The target is an ABM domain-containing protein from bacteria.

Target sequence: MVAGNIKVRPDKREEFIALSQTFIEPSRSEPGCISYSFYEDETEANTFLFFEVWRNRLALDEHFQTPYFHEFVEKSPDLLAKPAEITIYKIAETQTL

Starting antibody Fv, numbered sequentially along each chain: VH: EVQLQQPGPVLVKPGASVRMSCKASGYTFTDYDMNWVKQSHGKSLEWIGIIDPEDGSTKYNQKFKGKATLTVDTSSSTAYMELNSLTSEDSAVYYCTRMYDYTDPDNVENYWGQGTSVTVSS VL: DVVLTQTPLSLPVNIGDQASISCKSTKSINEEIQAKFRDWYLQKPGQSPQLLIYLISNRYSGVPDRFSGSGSGTDFTLKISRVEAEDLGVYYCFQHLGVYTFGSGTKLEIK

A model of the two together, with the target as the first chain:
Amino acid sequence: MVAGNIKVRPDKREEFIALSQTFIEPSRSEPGCISYSFYEDETEANTFLFFEVWRNRLALDEHFQTPYFHEFVEKSPDLLAKPAEITIYKIAETQTL
Amino acid sequence: EVQLQQPGPVLVKPGASVRMSCKASGYTFTDYDMNWVKQSHGKSLEWIGIIDPEDGSTKYNQKFKGKATLTVDTSSSTAYMELNSLTSEDSAVYYCTRMYDYTDPDNVENYWGQGTSVTVSS
Amino acid sequence: DVVLTQTPLSLPVNIGDQASISCKSTKSINEEIQAKFRDWYLQKPGQSPQLLIYLISNRYSGVPDRFSGSGSGTDFTLKISRVEAEDLGVYYCFQHLGVYTFGSGTKLEIK
Repeated sequence: MVAGNIKVRPDKREEFIALSQTFIEPSRSEPGCISYSFYEDETEANTFLFFEVWRNRLALDEHFQTPYFHEFVEKSPDLLAKPAEITIYKIAETQTL
Repeated sequence: EVQLQQPGPVLVKPGASVRMSCKASGYTFTDYDMNWVKQSHGKSLEWIGIIDPEDGSTKYNQKFKGKATLTVDTSSSTAYMELNSLTSEDSAVYYCTRMYDYTDPDNVENYWGQGTSVTVSS
Repeated sequence: DVVLTQTPLSLPVNIGDQASISCKSTKSINEEIQAKFRDWYLQKPGQSPQLLIYLISNRYSGVPDRFSGSGSGTDFTLKISRVEAEDLGVYYCFQHLGVYTFGSGTKLEIK
């Protein structure tokens, strides 16, 4: 599981959203992608979360090699208020209620 | 104790194929990926590819696509690499290794086999 | 394709010297995330490679604190504050995001 926590410069919010939307569906279509969601925090403006679940390390490696991931990483530093916080979680167990 | 056991040296003829094993012990084989690395005499290390033993999925260095084939036998906790159409450029030591996995934050562990020396002789 | 170029290729030292090894990646993709997936390996004579530093600056279990890693962007450095006899061998930098690549190697040897 991957969580990308992002704070965007206020004057770059719309540009960031537009950039992010270009790779949501391509990411979801990757064979190794279990889920890929993009959220904004309703209580803290310009704060975003990518919530991602990948099958395994090889799937995540493939995602990091895609042209749209590379475009995002190349363009995003000019849009962000601070460096992105990317956290990788190893899921031990899953239970759906 | 984690061990990756590889066979001793092999001598093969040009144009033949070779399949080498990497028998894992001391851990749950299907929980960790297996990497393969080539080292030609007096040269740098080259990453060949990786296999996930749980589902058999693989990823190769483009240089080794069509040359190397990675497989596993989960019942014997053994990884295999087959090299086809051997030439003198394939003469090297081949390592299997369980490398550090950045997606597993619980443990940073790195284990290498002793290597299998392959000599392709005309 | 990412290529890792190490300098120097050979580093002769006296015991007790400081040593510094540089690793530079090609600029095919220069990402902050990609830059973090840099490791250092040591191969002592007659042995398999062993992990020394992972994720730029973290020392692997049992690695002495005289080893330190640093870097950003395309440039990474391994430093040894005081070289000891057991430090001799070939040092490799390694990138492991996507396609995994070893550097050209640096032989640390006694003058």

All structures and outcomes here are model predictions, and none has been tested by experiment.

## Variant 1: heavy 102 and 104

With leucine in place of heavy Tyr102 and glutamine in place of heavy Asp104, interaction with the target is predicted to be strongly disfavoured. In the template (the starting design), this CDR-H3 tyrosine packs against target Arg57, Leu60, Asp61, Phe64 and Ile88 and hydrogen-bonds to Asp61, while Asp104 forms a salt bridge with target Lys90. The variant has no reliable pose, and the loss cannot be assigned to either mutation.

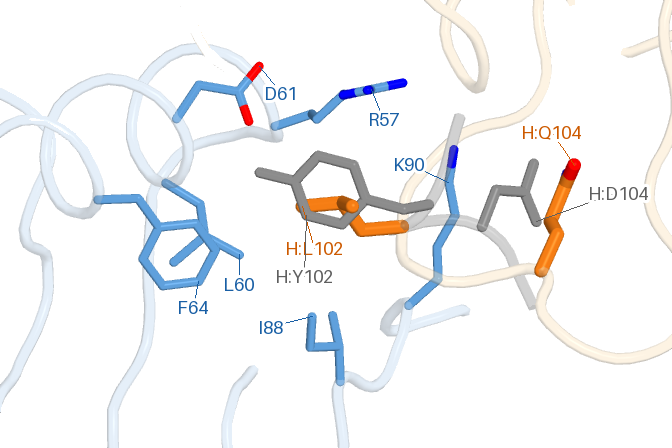
Leucine and glutamine in place of heavy Tyr102 and Asp104 near target Arg57, Asp61 and Lys90, with old side chains gray, new ones orange and target residues blue. Here and below, any dashes link polar atoms that lie close in one sampled model; a bond that most other predictions lack is treated as absent in the text.

## Variant 2: heavy 105

Leucine in place of heavy Pro105 makes a roughly equivalent predicted binder. The CDR-H3 proline only grazes target Ile88 and Lys90, and leucine makes no lasting contact, so little seems to depend on this side chain. The template stays.

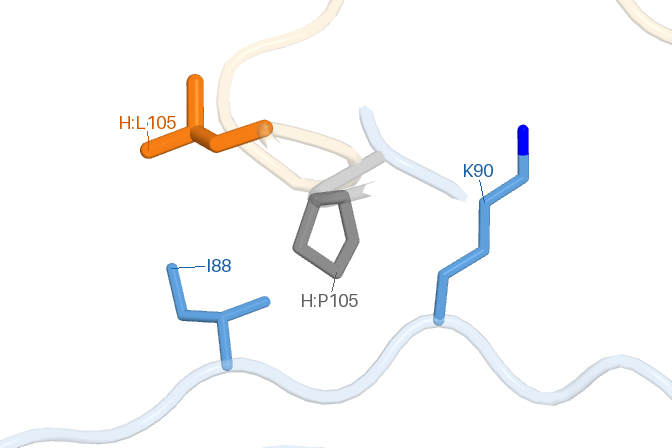
Leucine in place of heavy Pro105, with target Ile88 and Lys90.

## Variant 3: heavy 102

With phenylalanine in place of heavy Tyr102, the binder is predicted to underperform the template. The ring still meets target Arg57, Leu60 and Ile88, but loses Phe64 and Asp61, including the hydrogen bond. The salt bridge from heavy Asp101 to target Arg57 also goes. The tyrosine hydroxyl probably helps seat the loop.

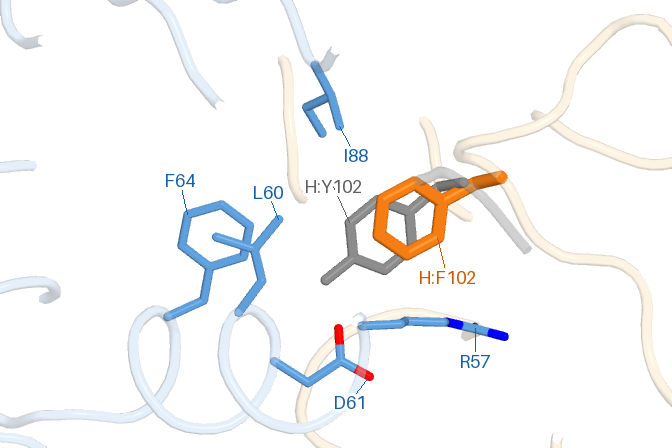
Phenylalanine in place of heavy Tyr102, with target Arg57, Asp61 and Phe64.

## Variant 4: heavy 33

Alanine in place of heavy Asp33 gets a neutral predicted verdict. In this template, the CDR-H1 aspartate merely brushes target Arg57 and Leu58, and alanine brushes only Leu58. The charge apparently contributes little at this stage, and the mutation is not kept.

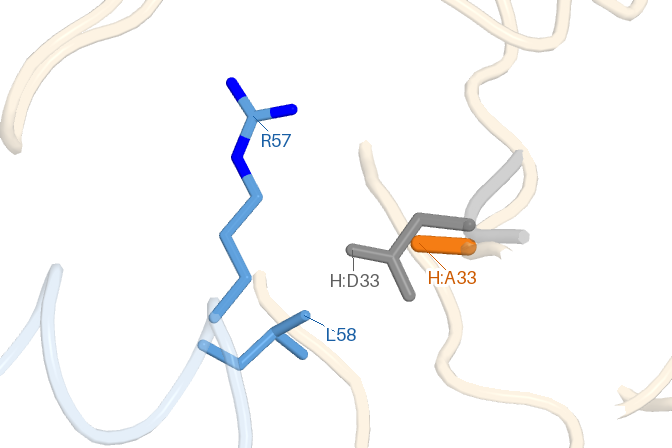
Alanine in place of heavy Asp33, with target Arg57 and Leu58.

## Variant 5: heavy 102

The predicted effect of glutamine in place of heavy Tyr102 is a large reduction in binding. No dependable pose emerges. Glutamine can donate a hydrogen bond, but it lacks the broad ring that lies against target Leu60, Phe64 and Ile88, which suggests that polarity alone is insufficient.

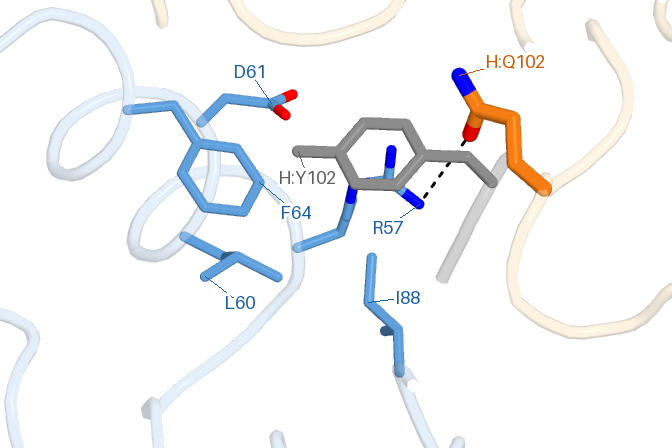
Glutamine in place of heavy Tyr102, with target Leu60, Asp61, Phe64 and Ile88.

## Variant 6: heavy 105 and light 98

With valine in place of heavy Pro105 and lysine in place of light Gly98, binding is predicted to be heavily disfavoured. Both original residues make only marginal contact, the CDR-L3 glycine with target Asp61 and Gln65. The variant yields no convincing pose. Lysine may crowd the site, but neither mutation is tested alone.

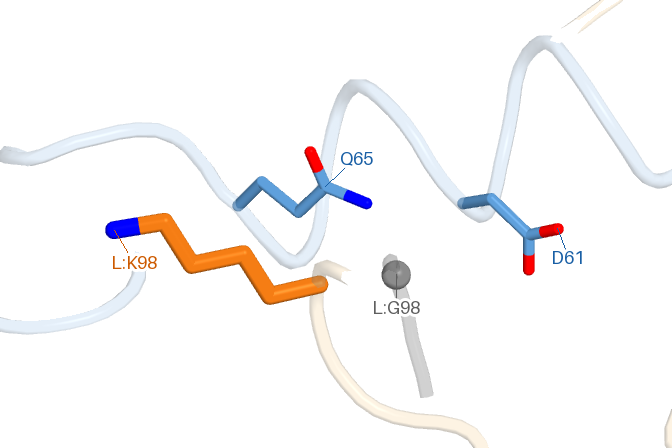
Lysine in place of light Gly98, with target Asp61 and Gln65.

## Variant 7: light 98

Alanine in place of light Gly98 makes a far better predicted binder. Where glycine hardly reached the target, alanine packs against target Phe64 and hydrogen-bonds to Asp61 through its backbone. Heavy Asp33 gains a salt bridge with target Arg57, and light Ile29 reaches target Val73. The methyl group may both fill a small gap and steady the loop. This becomes the template.

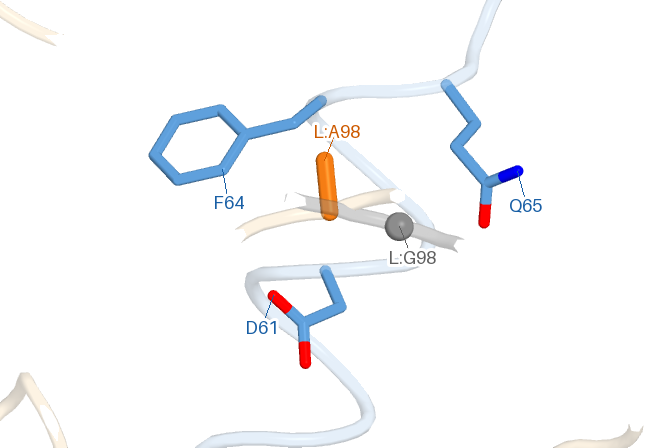
Alanine in place of light Gly98, with target Asp61, Phe64 and Gln65.

## Variant 8: heavy 102 and 104

With valine in place of heavy Tyr102 and glutamate in place of heavy Asp104, the binder is expected to fall far below the template. Neither the tyrosine's contacts nor the salt bridge to target Lys90 can be traced, since the pose is uncertain. Glutamate keeps the charge, and earlier variants make the missing ring the likelier cause, though the two effects are not separated.

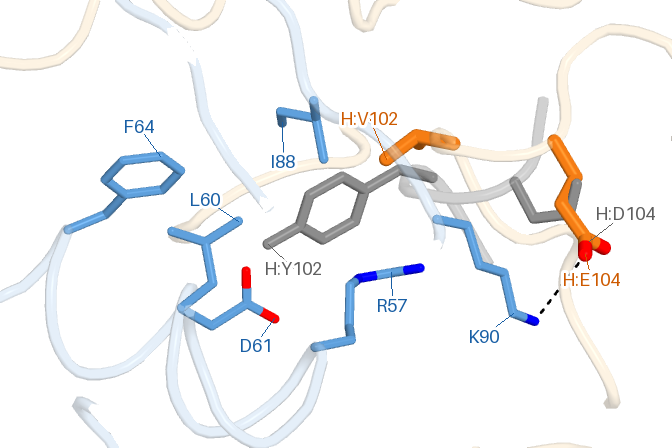
Valine and glutamate in place of heavy Tyr102 and Asp104, with target Asp61, Phe64 and Lys90.

## Variant 9: heavy 103

For tryptophan in place of heavy Thr103, the predicted verdict is a loss. It keeps threonine's packing against target Arg57 and Ile88 and adds Leu60. However, heavy Asp101 stops packing on target Arg57, and heavy Tyr102 loses target Phe64. The bulky indole seems to displace its CDR-H3 neighbours.

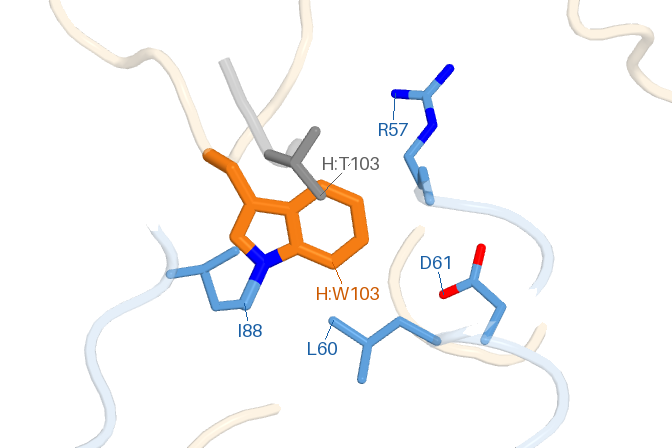
Tryptophan in place of heavy Thr103, with target Arg57, Leu60 and Ile88.

## Variant 10: light 98

Tyrosine in place of light Ala98 reduces predicted binding. It packs on target Gln65 but gives up alanine's contacts with Asp61 and Phe64. Heavy Asp33 loses its salt bridge, and heavy Lys59 loses target Asp61 and Gln65. The space here appears to suit a methyl group better than a ring.

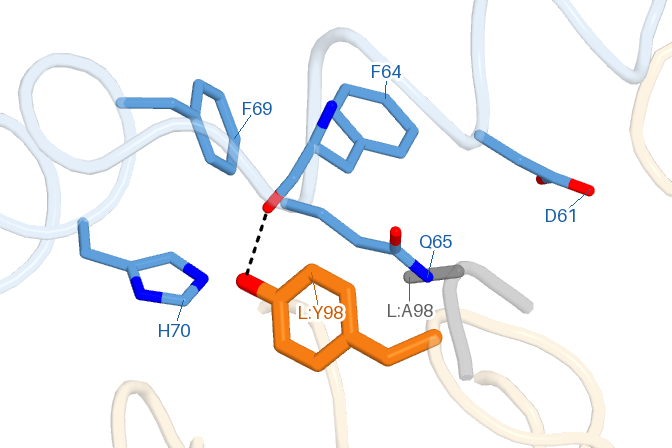
Tyrosine in place of light Ala98, with target Asp61, Phe64 and Gln65.

## Variant 11: light 100

With histidine in place of light Tyr100, the modelled interaction is disfavoured. The CDR-L3 tyrosine packs against target Asp61 and hydrogen-bonds to it, whereas histidine, probably too short, only skims Asp61 and Arg57. Light His96 and Ala98 gain contacts, but the heavy Asp33 salt bridge is among those lost.

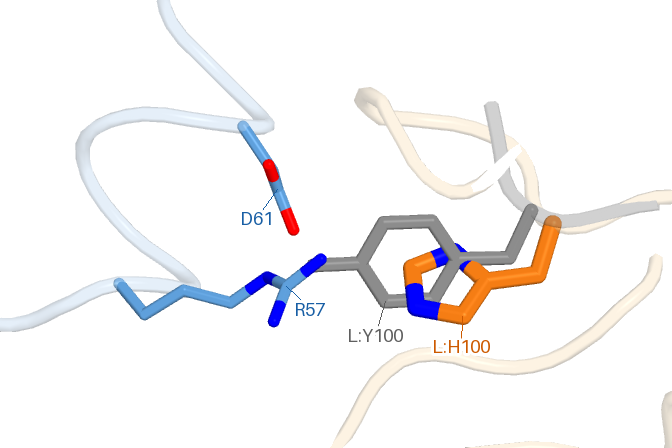
Histidine in place of light Tyr100, with target Arg57 and Asp61.

## Variant 12: heavy 33

Glutamate in place of heavy Asp33 makes a poorer predicted binder. The salt bridge with target Arg57 survives, but packing shifts from Arg57 to Leu58, and heavy Tyr102 loses target Phe64. Now that this position is engaged, an extra methylene may nudge the interface out of alignment.

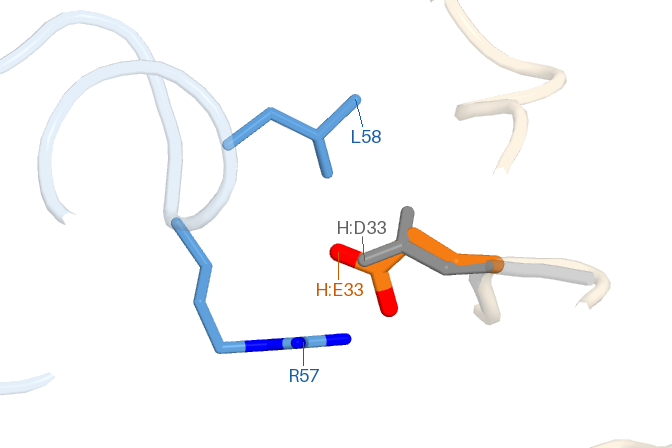
Glutamate in place of heavy Asp33, with target Arg57 and Leu58.

## Variant 13: heavy 52

With glutamate in place of heavy Asp52, the binder is predicted to trail the template. This CDR-H2 position keeps its hydrogen bond to target Asn56 and adds packing there. Yet heavy Ser57 loses its own bond to that asparagine, and light Ile29 leaves target Val73. The shorter acid may let both heavy residues share Asn56.

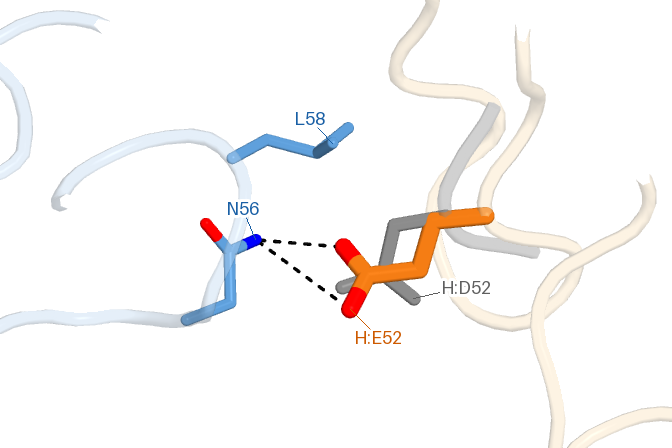
Glutamate in place of heavy Asp52, with target Asn56 and Leu58.

## Variant 14: heavy 55

Asparagine in place of heavy Asp55 comes out as a predicted loss. This CDR-H2 mutation removes a negative charge, but both residues sit at the fringe of target Asn56, and the contacts do not explain the result.

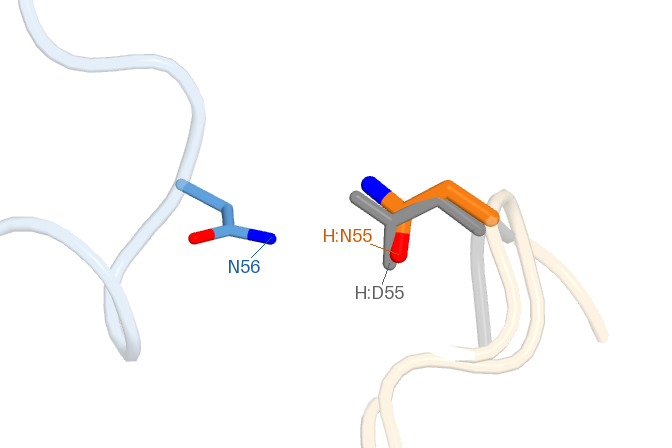
Asparagine in place of heavy Asp55, with target Asn56.

## Variant 15: heavy 105 and light 29

The predicted effect of isoleucine in place of heavy Pro105 and tyrosine in place of light Ile29 is an improvement. Heavy 105 has no stable contact before or after, while light 29, in CDR-L1, trades target Val73 for His70 and Glu74. Heavy Tyr102 and light Asn30 gain hydrogen bonds to the target backbone at Arg57 and Phe64 respectively, although heavy Asp101 loses its salt bridge. The new ring may suit this helix surface, but its share is not isolated. Both mutations enter the template.

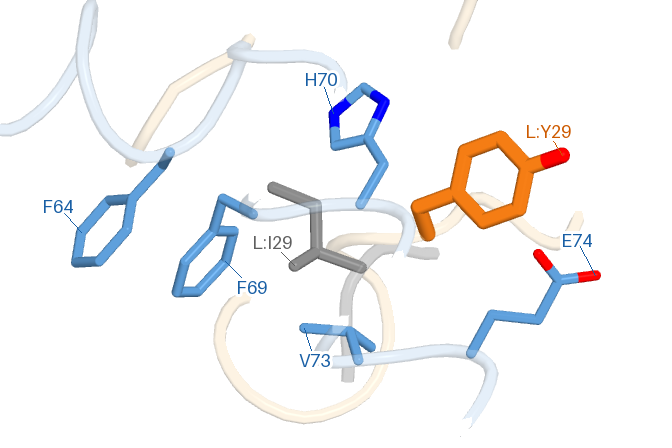
Tyrosine in place of light Ile29, with target His70, Val73 and Glu74.

## Variant 16: light 30

With leucine in place of light Asn30, interaction is predicted to be favoured. Asparagine's hydrogen bonds to target His70 and the Phe64 backbone give way to packing against Phe64 and Phe69, an aromatic patch that plausibly prefers a nonpolar partner. Light Tyr29 takes over the backbone bond and reaches target Val73, and heavy Asp101 recovers its salt bridge with target Arg57. The mutation is kept.

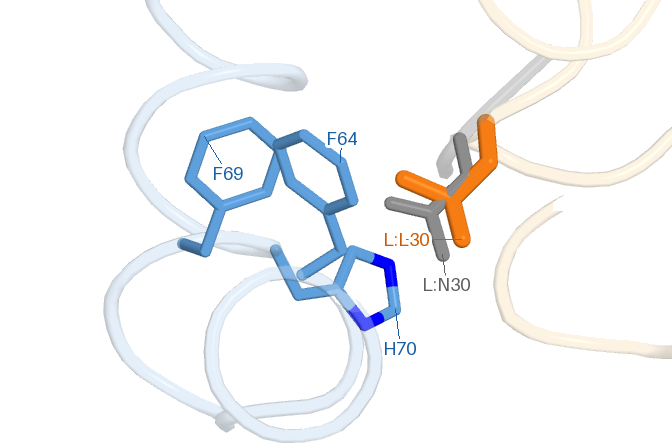
Leucine in place of light Asn30, with target Phe64, Phe69 and His70.

## What the target wants

Variant 16 is the best design overall, carrying heavy Ile105 and light Tyr29, Leu30 and Ala98. It has a confidently modelled interface and is predicted to bind far better than the start.

Final sequence: VH: EVQLQQPGPVLVKPGASVRMSCKASGYTFTDYDMNWVKQSHGKSLEWIGIIDPEDGSTKYNQKFKGKATLTVDTSSSTAYMELNSLTSEDSAVYYCTRMYDYTDIDNVENYWGQGTSVTVSS VL: DVVLTQTPLSLPVNIGDQASISCKSTKSYLEEIQAKFRDWYLQKPGQSPQLLIYLISNRYSGVPDRFSGSGSGTDFTLKISRVEAEDLGVYYCFQHLAVYTFGSGTKLEIK

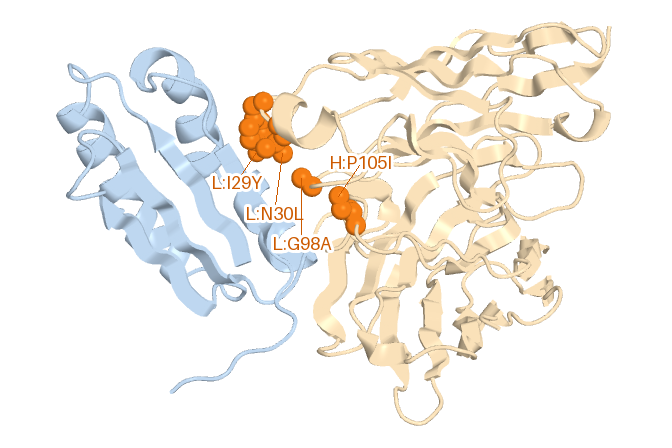
The final complex, with the target pale blue, the binder pale orange and side chains that differ from the start as orange spheres.

The predictions favour an interface centred on target Arg57, Asp61 and Phe64. Heavy 102 spans all three and wants tyrosine, apparently for both its ring and its hydroxyl. Light 100 also prefers tyrosine to histidine against target Asp61. Aspartates at heavy 33 and 101 pair with target Arg57, heavy Asp104 with target Lys90, and heavy Asp52 and Ser57 with target Asn56.

On the light chain, the models favour a small alanine at 98, a nonpolar leucine at 30 against target Phe64 and Phe69, and probably tyrosine at 29 beside target His70 and Val73.

They disfavour replacing heavy Tyr102, placing large rings at heavy 103 or light 98, lengthening the acids at heavy 33 or 52, and neutralising heavy Asp55. An added contact seems to help only when the surrounding interface stays largely intact.